Interviewer: The target is the Nas2 N-terminal domain-containing protein from Giardia.

Its sequence, as used here, is: MKRDEVRKKLMELDTRKKEIEAEAKSYQEVLSAYPKVLDDEGFPLPNVPHELVANAKYKLTCLKTDYKNIMNEIESYLPYAF

The starting minibinder is: SAFERAVARAKRELLASVPPESKAYYAELFDTFVEVAKRKRFSVERFERKFGRYLGLFRGFSREYRELLERLN

This is the structural model for those sequences.
Amino acid sequence: MKRDEVRKKLMELDTRKKEIEAEAKSYQEVLSAYPKVLDDEGFPLPNVPHELVANAKYKLTCLKTDYKNIMNEIESYLPYAF
Amino acid sequence: SAFERAVARAKRELLASVPPESKAYYAELFDTFVEVAKRKRFSVERFERKFGRYLGLFRGFSREYRELLERLN
Repeated sequence: MKRDEVRKKLMELDTRKKEIEAEAKSYQEVLSAYPKVLDDEGFPLPNVPHELVANAKYKLTCLKTDYKNIMNEIESYLPYAF
Repeated sequence: SAFERAVARAKRELLASVPPESKAYYAELFDTFVEVAKRKRFSVERFERKFGRYLGLFRGFSREYRELLERLN
């Protein structure tokens, strides 16, 4: 792969990385808004959107994996961009 | 033990009623509920009674949320 093709690929990966970061921040804000989801007896709080919080936790787990994979791919290309 | 078997049955029932991608969240909440039950030394009968109420609340929340989403589509 030519150096210019590597640099183009790295730009695409950086764009995807920034998209992952923005999406992760959005879900983290959901979790931060609802730090307590249970009452003192362990029952679910009625004012917490439990399905929204569950989705945010799931999506963050997926995005953390995606972020790790993107960073590994960027690292693998970097030596060939110079 | 009879208590541990009751916990296992309750956990299976709860997780069977939630989407696969949400199971980890509900499992974590349930495990916290079980720790409260252990700390307060619930009998099997008390645990099963409290769990019945617990599950009813979650099913109510989940139904209302899904009904809202269907109306928006």

Designer: All the complexes are computer models, so every binding outcome is a prediction rather than a measurement.

Interviewer: The first candidate makes two changes to the binder, L29V and V36W. How does it fare?

Designer: It is predicted to bind more weakly, so the start remains our working design. On the binder's second helix, Leu29 rests against the target's Val37 and Leu38, and Val36 against its Glu41. The candidate cannot be placed reliably on the target. Shortening one side chain while enlarging the other may spoil the fit along this target loop, but their effects can't be separated.

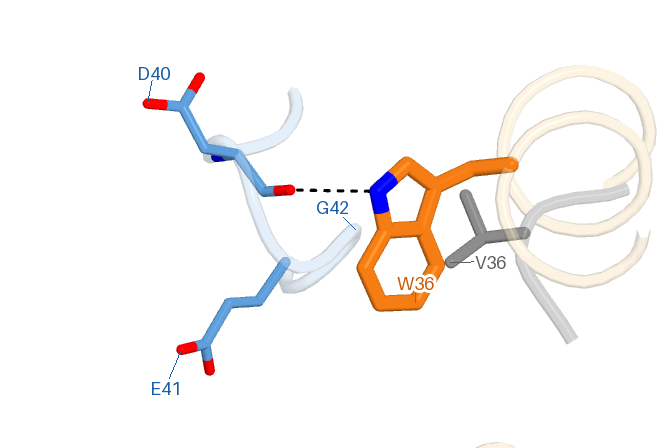
V36W near Asp40, Glu41 and Gly42, with the old binder side chain in gray, the new one in orange and target residues in blue. Dashes in these pictures mark polar contacts in a single prediction; the text follows the consensus of the predictions, so the two can differ.

Interviewer: What does P19F do?

Designer: That candidate is predicted to bind more tightly and becomes the working design. Pro19, in a binder loop, has no consistent contact with the target, whereas phenylalanine reaches Glu51 on a target helix. The binder's Ser22 also gains a hydrogen bond to Glu51. The ring probably covers the glutamate's carbon stem, and removing proline's backbone constraint may help the neighboring residues settle.

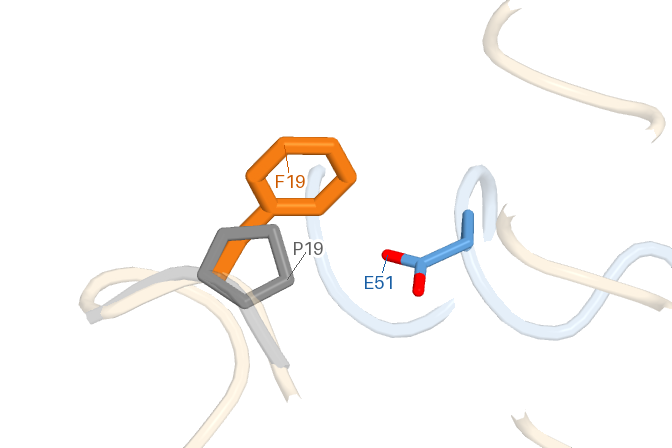
P19F beside the target's Glu51.

Interviewer: How about T32E with Y54F?

Designer: Predicted binding is about the same, and neither change is kept. On the second helix, Glu32 leans on the target's Leu38 as threonine does. On the third, Phe54 retains tyrosine's contacts with the target's Phe43 and Pro44, suggesting that the ring matters more than its hydroxyl. A salt bridge appears between binder Lys40 and target Glu41, without a net benefit.

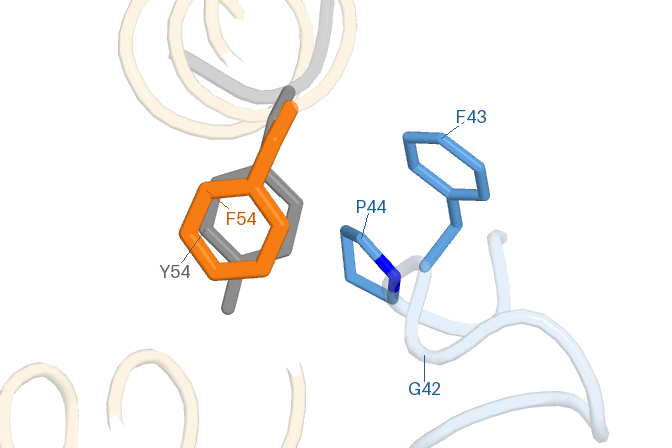
Y54F with the target's Gly42, Phe43 and Pro44.

Interviewer: And Y65H?

Designer: The prediction is weaker binding, so Tyr65 stays. Histidine at this third-helix position still lies against the target's Glu51, though its smaller ring may cover that residue less well. Elsewhere, binder Leu57 loses contact with target Phe43, which hints that the effect spreads beyond the changed site.

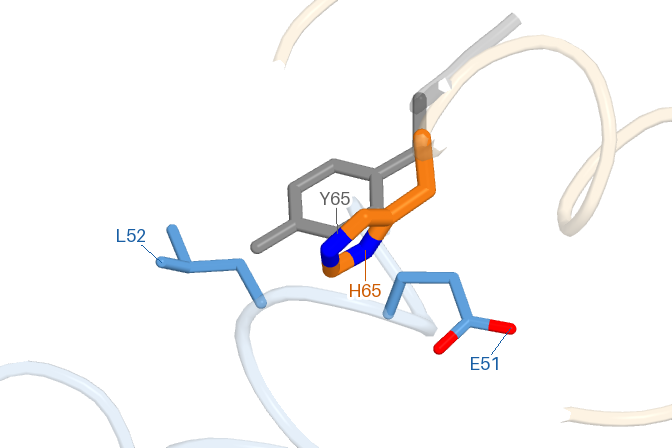
Y65H near the target's Glu51 and Leu52.

Interviewer: What happens with K50L and Y65M?

Designer: This pair is predicted to bind more weakly and is set aside. Leu50, on the third helix, preserves lysine's contact with the target's Phe43, but Met65 only grazes the target's Pro49 and Glu51. The binder's Arg53 also comes away from Phe43. Replacing a flat ring with a flexible chain may loosen the packing, although either change could contribute.

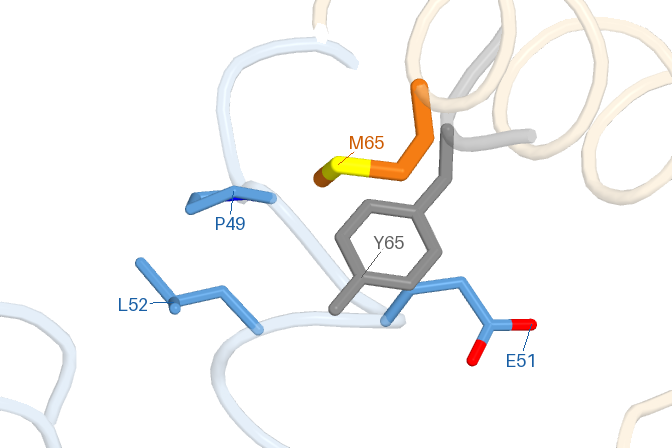
Y65M with the target's Pro49, Glu51 and Leu52.

Interviewer: Where does E28H leave things?

Designer: Roughly level in predicted binding, so the working design keeps Glu28. That second-helix glutamate forms a salt bridge with the target's Lys57, while histidine finds no lasting partner. The binder also sits differently on the target, so this is not a clean test of what the salt bridge is worth.

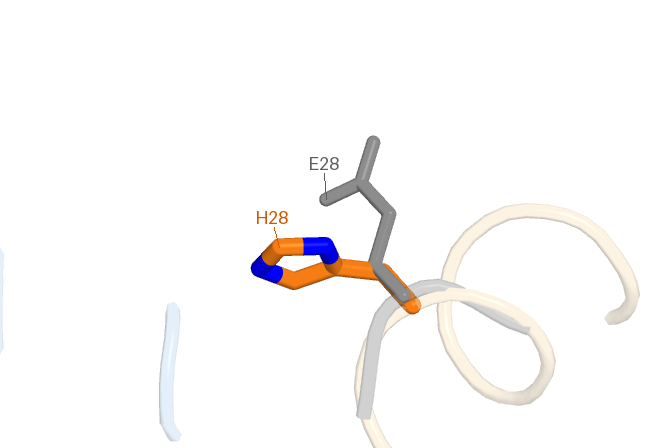
E28H, with the old binder overlaid on the new pose and no target residue close enough to be drawn.

Interviewer: What about R53E together with S62V?

Designer: They leave predicted binding essentially unchanged and aren't carried forward. Both are on the third helix. Glu53 meets the target's Phe43 as arginine does, despite the opposite charge, so that contact probably uses the carbon part of the side chain. Val62 cannot make serine's hydrogen bond to the target's Glu51 and merely brushes it. Binder Lys40 gains a salt bridge to target Glu41, which might offset a loss.

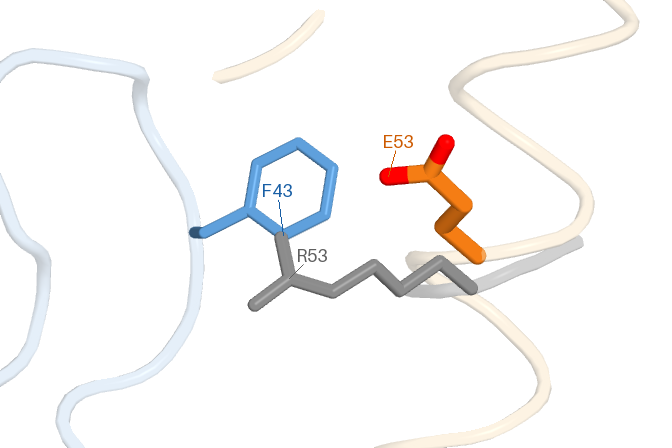
R53E beside the target's Phe43.

Interviewer: Suppose the changes are Y25W and S62I.

Designer: Then the binder is predicted to bind far more weakly, and both are dropped. Tyr25, on the second helix, hydrogen-bonds to the target's His50 and nestles against His50, Val53, Ala54 and Lys57 on a target helix. Binder Ser62 hydrogen-bonds to the neighboring Glu51. No dependable arrangement emerges for the candidate. Tryptophan is bulkier and lacks tyrosine's hydroxyl, so it may fit that site poorly, but isoleucine could share the blame.

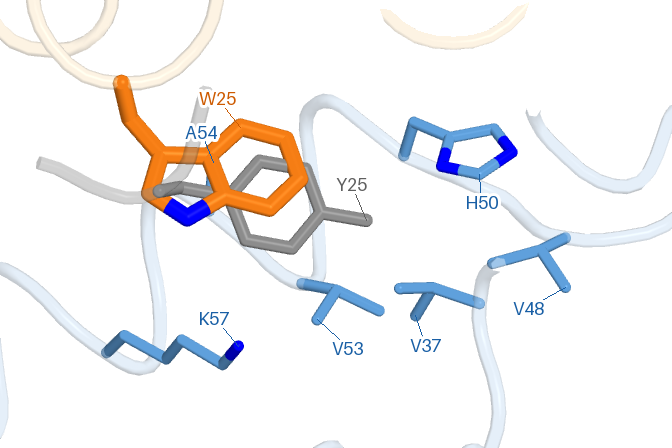
Y25W among the target's Val37, Val48, His50, Val53, Ala54 and Lys57.

Interviewer: How do F33K and V36R compare with the working design?

Designer: Much weaker binding is predicted, so we keep neither. In the working design, these second-helix positions meet the target loop, Phe33 at its Phe43 and Val36 at its Glu41. Arginine might look like a natural partner for that glutamate, but the candidate has no trustworthy placement to show such a pairing. Two long, charged side chains are plausibly poor substitutes for nonpolar packing here.

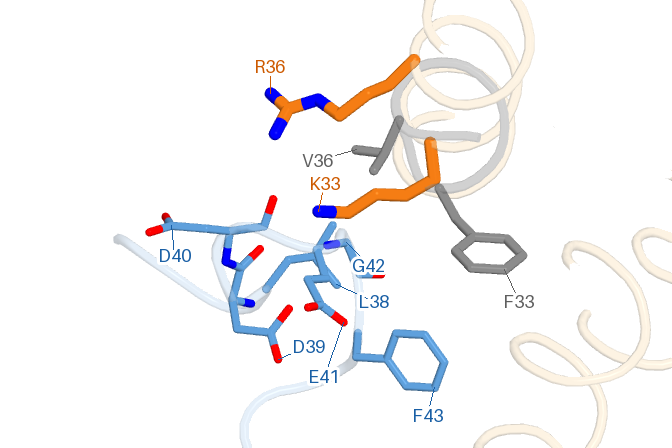
F33K and V36R overlaid on the earlier design's pose, alongside target residues Leu38 through Phe43.

Interviewer: What is the result for S62H alone?

Designer: It is predicted to bind about as tightly as before, and Ser62 stays. Histidine takes over serine's hydrogen bond to the target's Glu51. The position evidently has room for a larger polar side chain, but the extra size brings no apparent advantage.

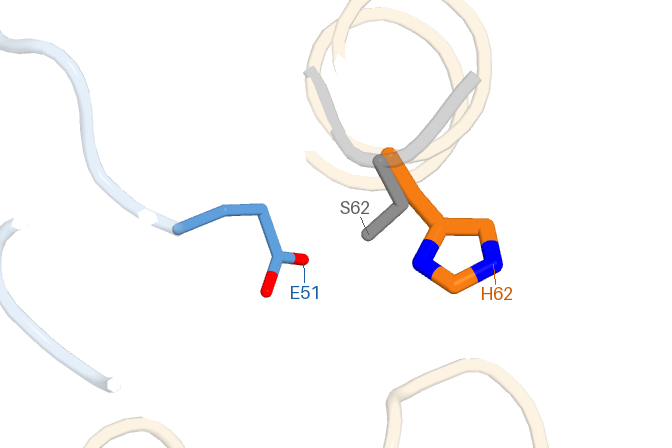
S62H next to the target's Glu51.

Interviewer: And F33S combined with R53L?

Designer: That combination is predicted to bind more weakly and isn't adopted. Ser33 trades phenylalanine's contact with target Phe43 for a hydrogen bond to the backbone of target Gly42, which binder Val36 now touches too. Leu53 only skims Phe43, where arginine rests against it, and binder Leu57 loses that contact. The likely lesson is that the new interactions don't repay uncovering the target's aromatic ring, though neither change is tested alone.

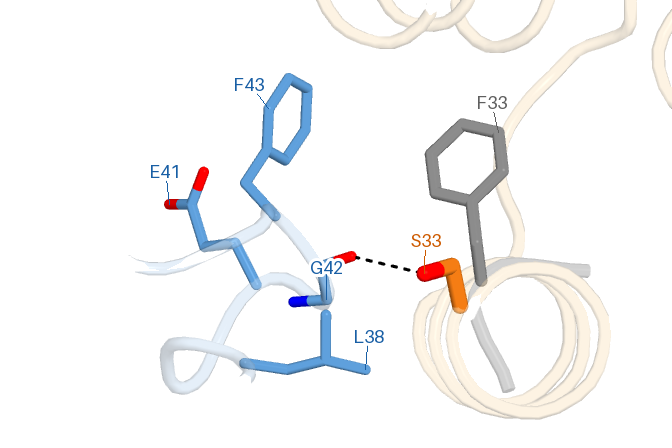
F33S with the target's Leu38, Glu41, Gly42 and Phe43.

Interviewer: What comes of Y25H and F61Q?

Designer: The candidate is predicted to bind far more weakly, leaving the working design as it is. It replaces both Tyr25, with its hydrogen bond and broad contact on the target helix, and third-helix Phe61, which lies across the target's Pro44, Pro46 and His50. The modeled complex is too uncertain to give new contacts. Proline and histidine rings make good partners for aromatic side chains, so smaller, more polar replacements probably give up useful packing.

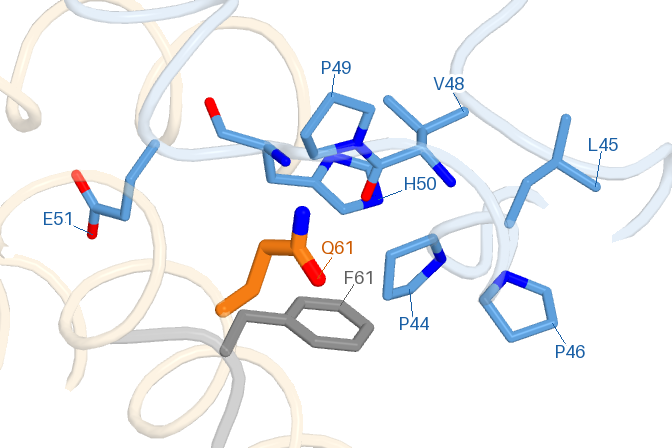
F61Q overlaid on the earlier design's pose, with the target's Pro44, Leu45, Pro46, Val48, Pro49, His50 and Glu51.

Interviewer: How does Y26L with L57I turn out?

Designer: Predicted binding is much weaker, and both changes are discarded. In the working design, Tyr26 on the second helix touches and hydrogen-bonds to the target's Glu51, while Leu57 on the third sits against the target's Phe43 and Pro44. Leucine cannot supply tyrosine's hydrogen bond, and isoleucine branches closer to the backbone, which can alter packing in a helix. With no reliable model of the complex, either explanation remains possible.

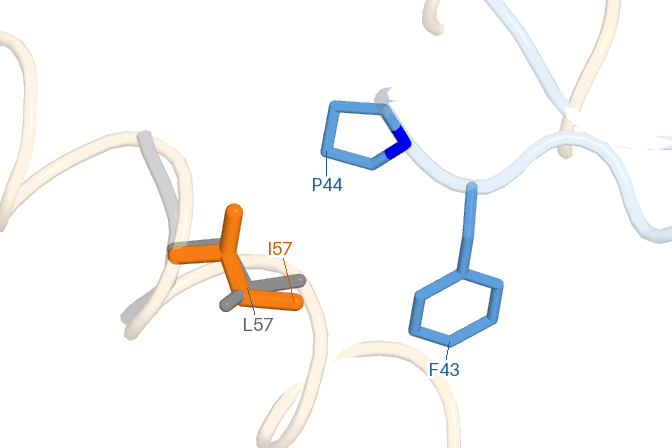
L57I overlaid on the earlier design's pose, near the target's Phe43 and Pro44.

Interviewer: What about Y54W?

Designer: It is predicted to bind more tightly, so Trp54 joins Phe19 in the working design. Tyrosine here contacts the target's Phe43 and Pro44. Tryptophan holds on to Phe43 and adds a hydrogen bond to the backbone of the target's Gly42. Loops often leave backbone carbonyls available, and tryptophan's ring NH can donate to one. The gain may come from adding that bond while keeping an aromatic surface against Phe43.

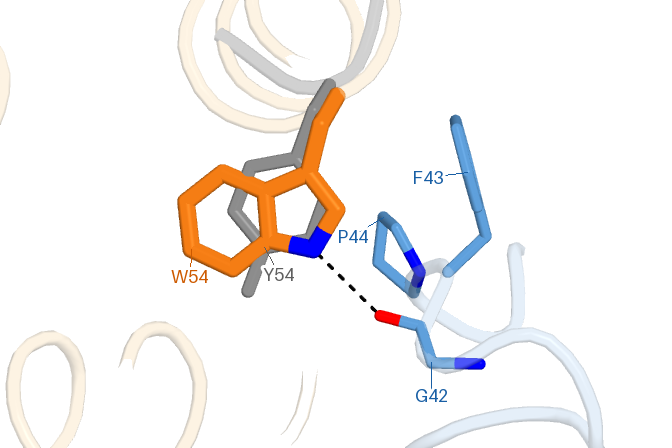
Y54W with the target's Gly42, Phe43 and Pro44.

Interviewer: On that background, what do K50A and S62V do?

Designer: They make little difference to predicted binding, and this pair isn't retained. Ala50 scarcely reaches the target's Phe43, which lysine lies against. Val62 keeps serine's contact with the target's Glu51 but loses the hydrogen bond. Neither the long side chain at binder position 50 nor that bond appears essential.

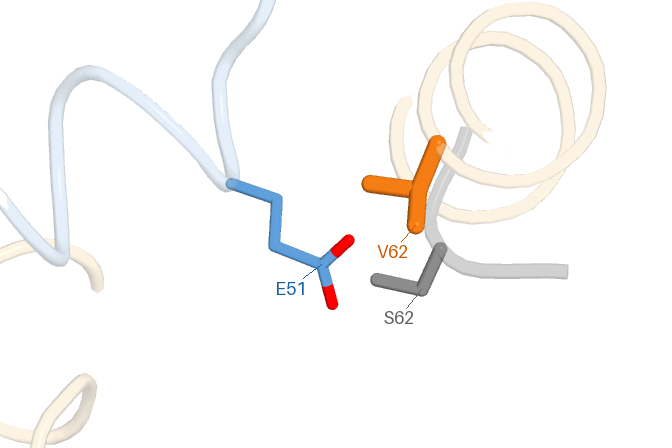
S62V beside the target's Glu51.

Interviewer: And if S62V comes with F58V instead?

Designer: Tighter binding is predicted, and both changes enter the working design. Phe58, on the third helix, contacts the target's Pro44 and His50, whereas Val58 only grazes Pro44. Val62 gives up the hydrogen bond to target Glu51 and hardly reaches it. Binder Trp54 gains contact with Pro44, while Leu57 parts from both Phe43 and Pro44.

These contacts, mostly losses, don't readily explain the gain. A smaller residue at position 58 might let Trp54 settle against the loop, but F58V is never tested alone, so the credit belongs to the pair.

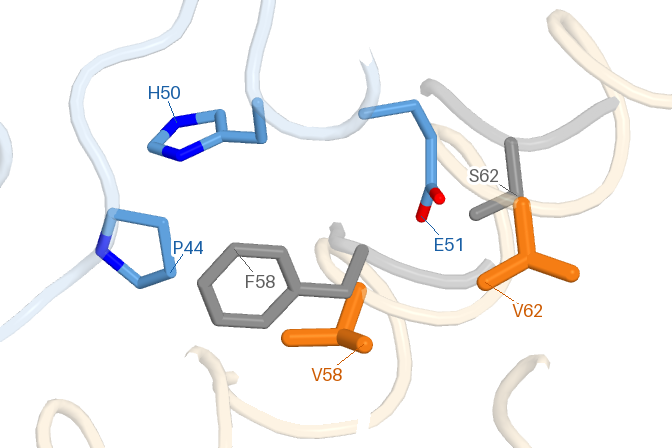
F58V and S62V with the target's Pro44, His50 and Glu51.

Interviewer: How does the candidate with A24V and Y65E do?

Designer: Its predicted binding is comparable, so the working design stands. On the second helix, position 24 only brushes the target's Lys57 as either alanine or valine. Glu65 lies against the target's Glu51 as tyrosine does. Two neighboring negative charges might be expected to repel, yet the pair of changes shows no net penalty.

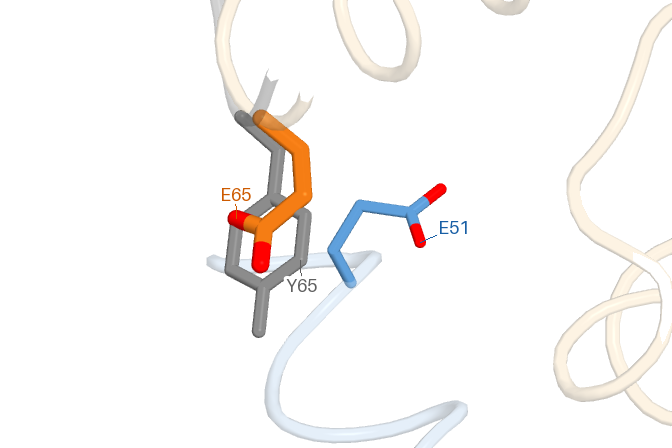
Y65E near the target's Glu51.

Interviewer: What does Y65R give?

Designer: No appreciable shift in predicted binding, so Tyr65 remains. Arginine keeps the contact with target Glu51 and adds a salt bridge, but binder Phe19 loses its own contact with that glutamate, and the two effects may cancel. Since either charge is tolerated on this background, charge doesn't seem decisive at position 65, nor does a ring seem required.

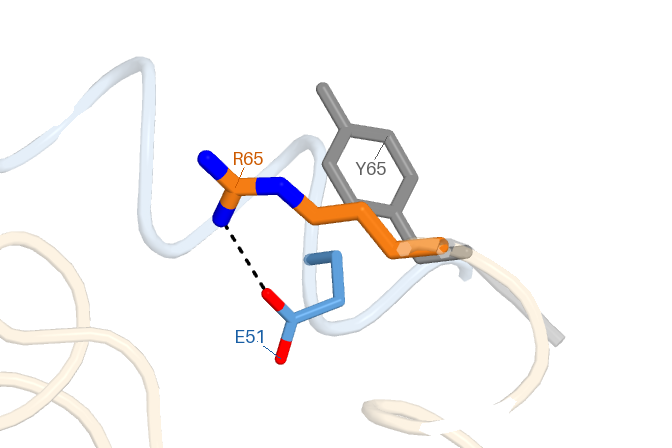
Y65R beside the target's Glu51.

Interviewer: And K40S with K50I?

Designer: The binder is predicted to bind about equally well, and neither change is taken up. Lys40, on the second helix, has only a glancing contact with the target's Glu41, and serine has no stable one. Ile50 takes lysine's place against the target's Phe43. Binder Leu57 regains contact with that ring while Phe33 loses it, which looks like packing being redistributed.

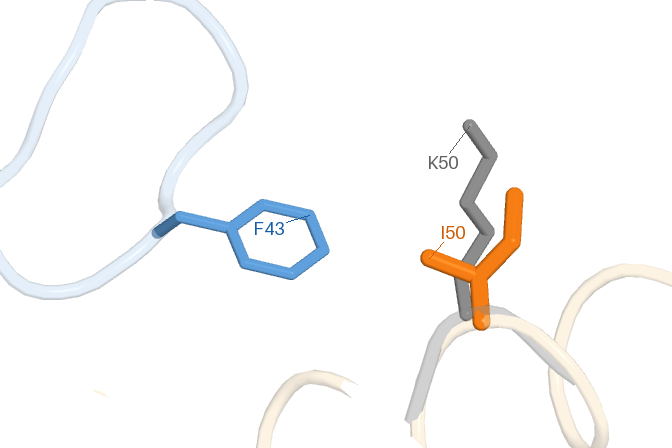
K50I next to the target's Phe43.

Interviewer: Which design comes out best overall?

Designer: The one carrying P19F, Y54W, F58V and S62V. It is predicted to bind far more tightly than the start, and its interface is modeled with confidence.

Its sequence is: SAFERAVARAKRELLASVFPESKAYYAELFDTFVEVAKRKRFSVERFERKFGRWLGLVRGFVREYRELLERLN

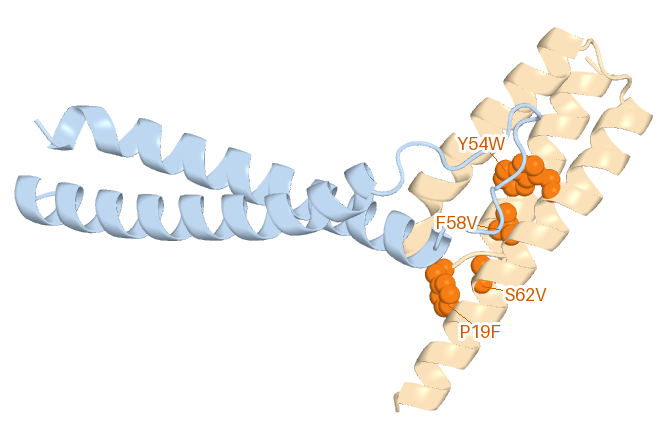
The whole final complex, with the target in pale blue, the binder in pale orange and side chains that differ from the start as orange spheres.

Interviewer: So what does this target want from a binder?

Designer: The predictions favor aromatic and nonpolar side chains along the target loop from Val37 to Pro46. The binder's Leu29 covers Val37 and Leu38, its Phe33 and Trp54 meet Phe43, and its Phe61 spans Pro44 and Pro46. Tryptophan is preferred at position 54, probably because it combines packing with a backbone hydrogen bond.

On the target helix, they favor rings and hydrogen-bonding groups around His50 and Glu51, supplied by the binder's Phe19, Ser22, Tyr25 and Tyr26. The evidence is cleanest for Phe19 and Trp54, while that for positions 25, 26, 29, 33 and 61 comes from paired changes. Valines at binder positions 58 and 62 are favored together. Positions 24, 32, 40, 50 and 53 tolerate some variation, and position 65 accepts tyrosine or arginine, though histidine is disfavored on an earlier background.

The predictions argue against replacing Tyr25 or Tyr26, putting polar residues in place of Phe33 or Phe61, and, more tentatively, crowding position 36 with a large side chain. No candidate that adds a salt bridge comes out ahead, so they favor preserving close packing first and adding hydrogen bonds where that packing survives.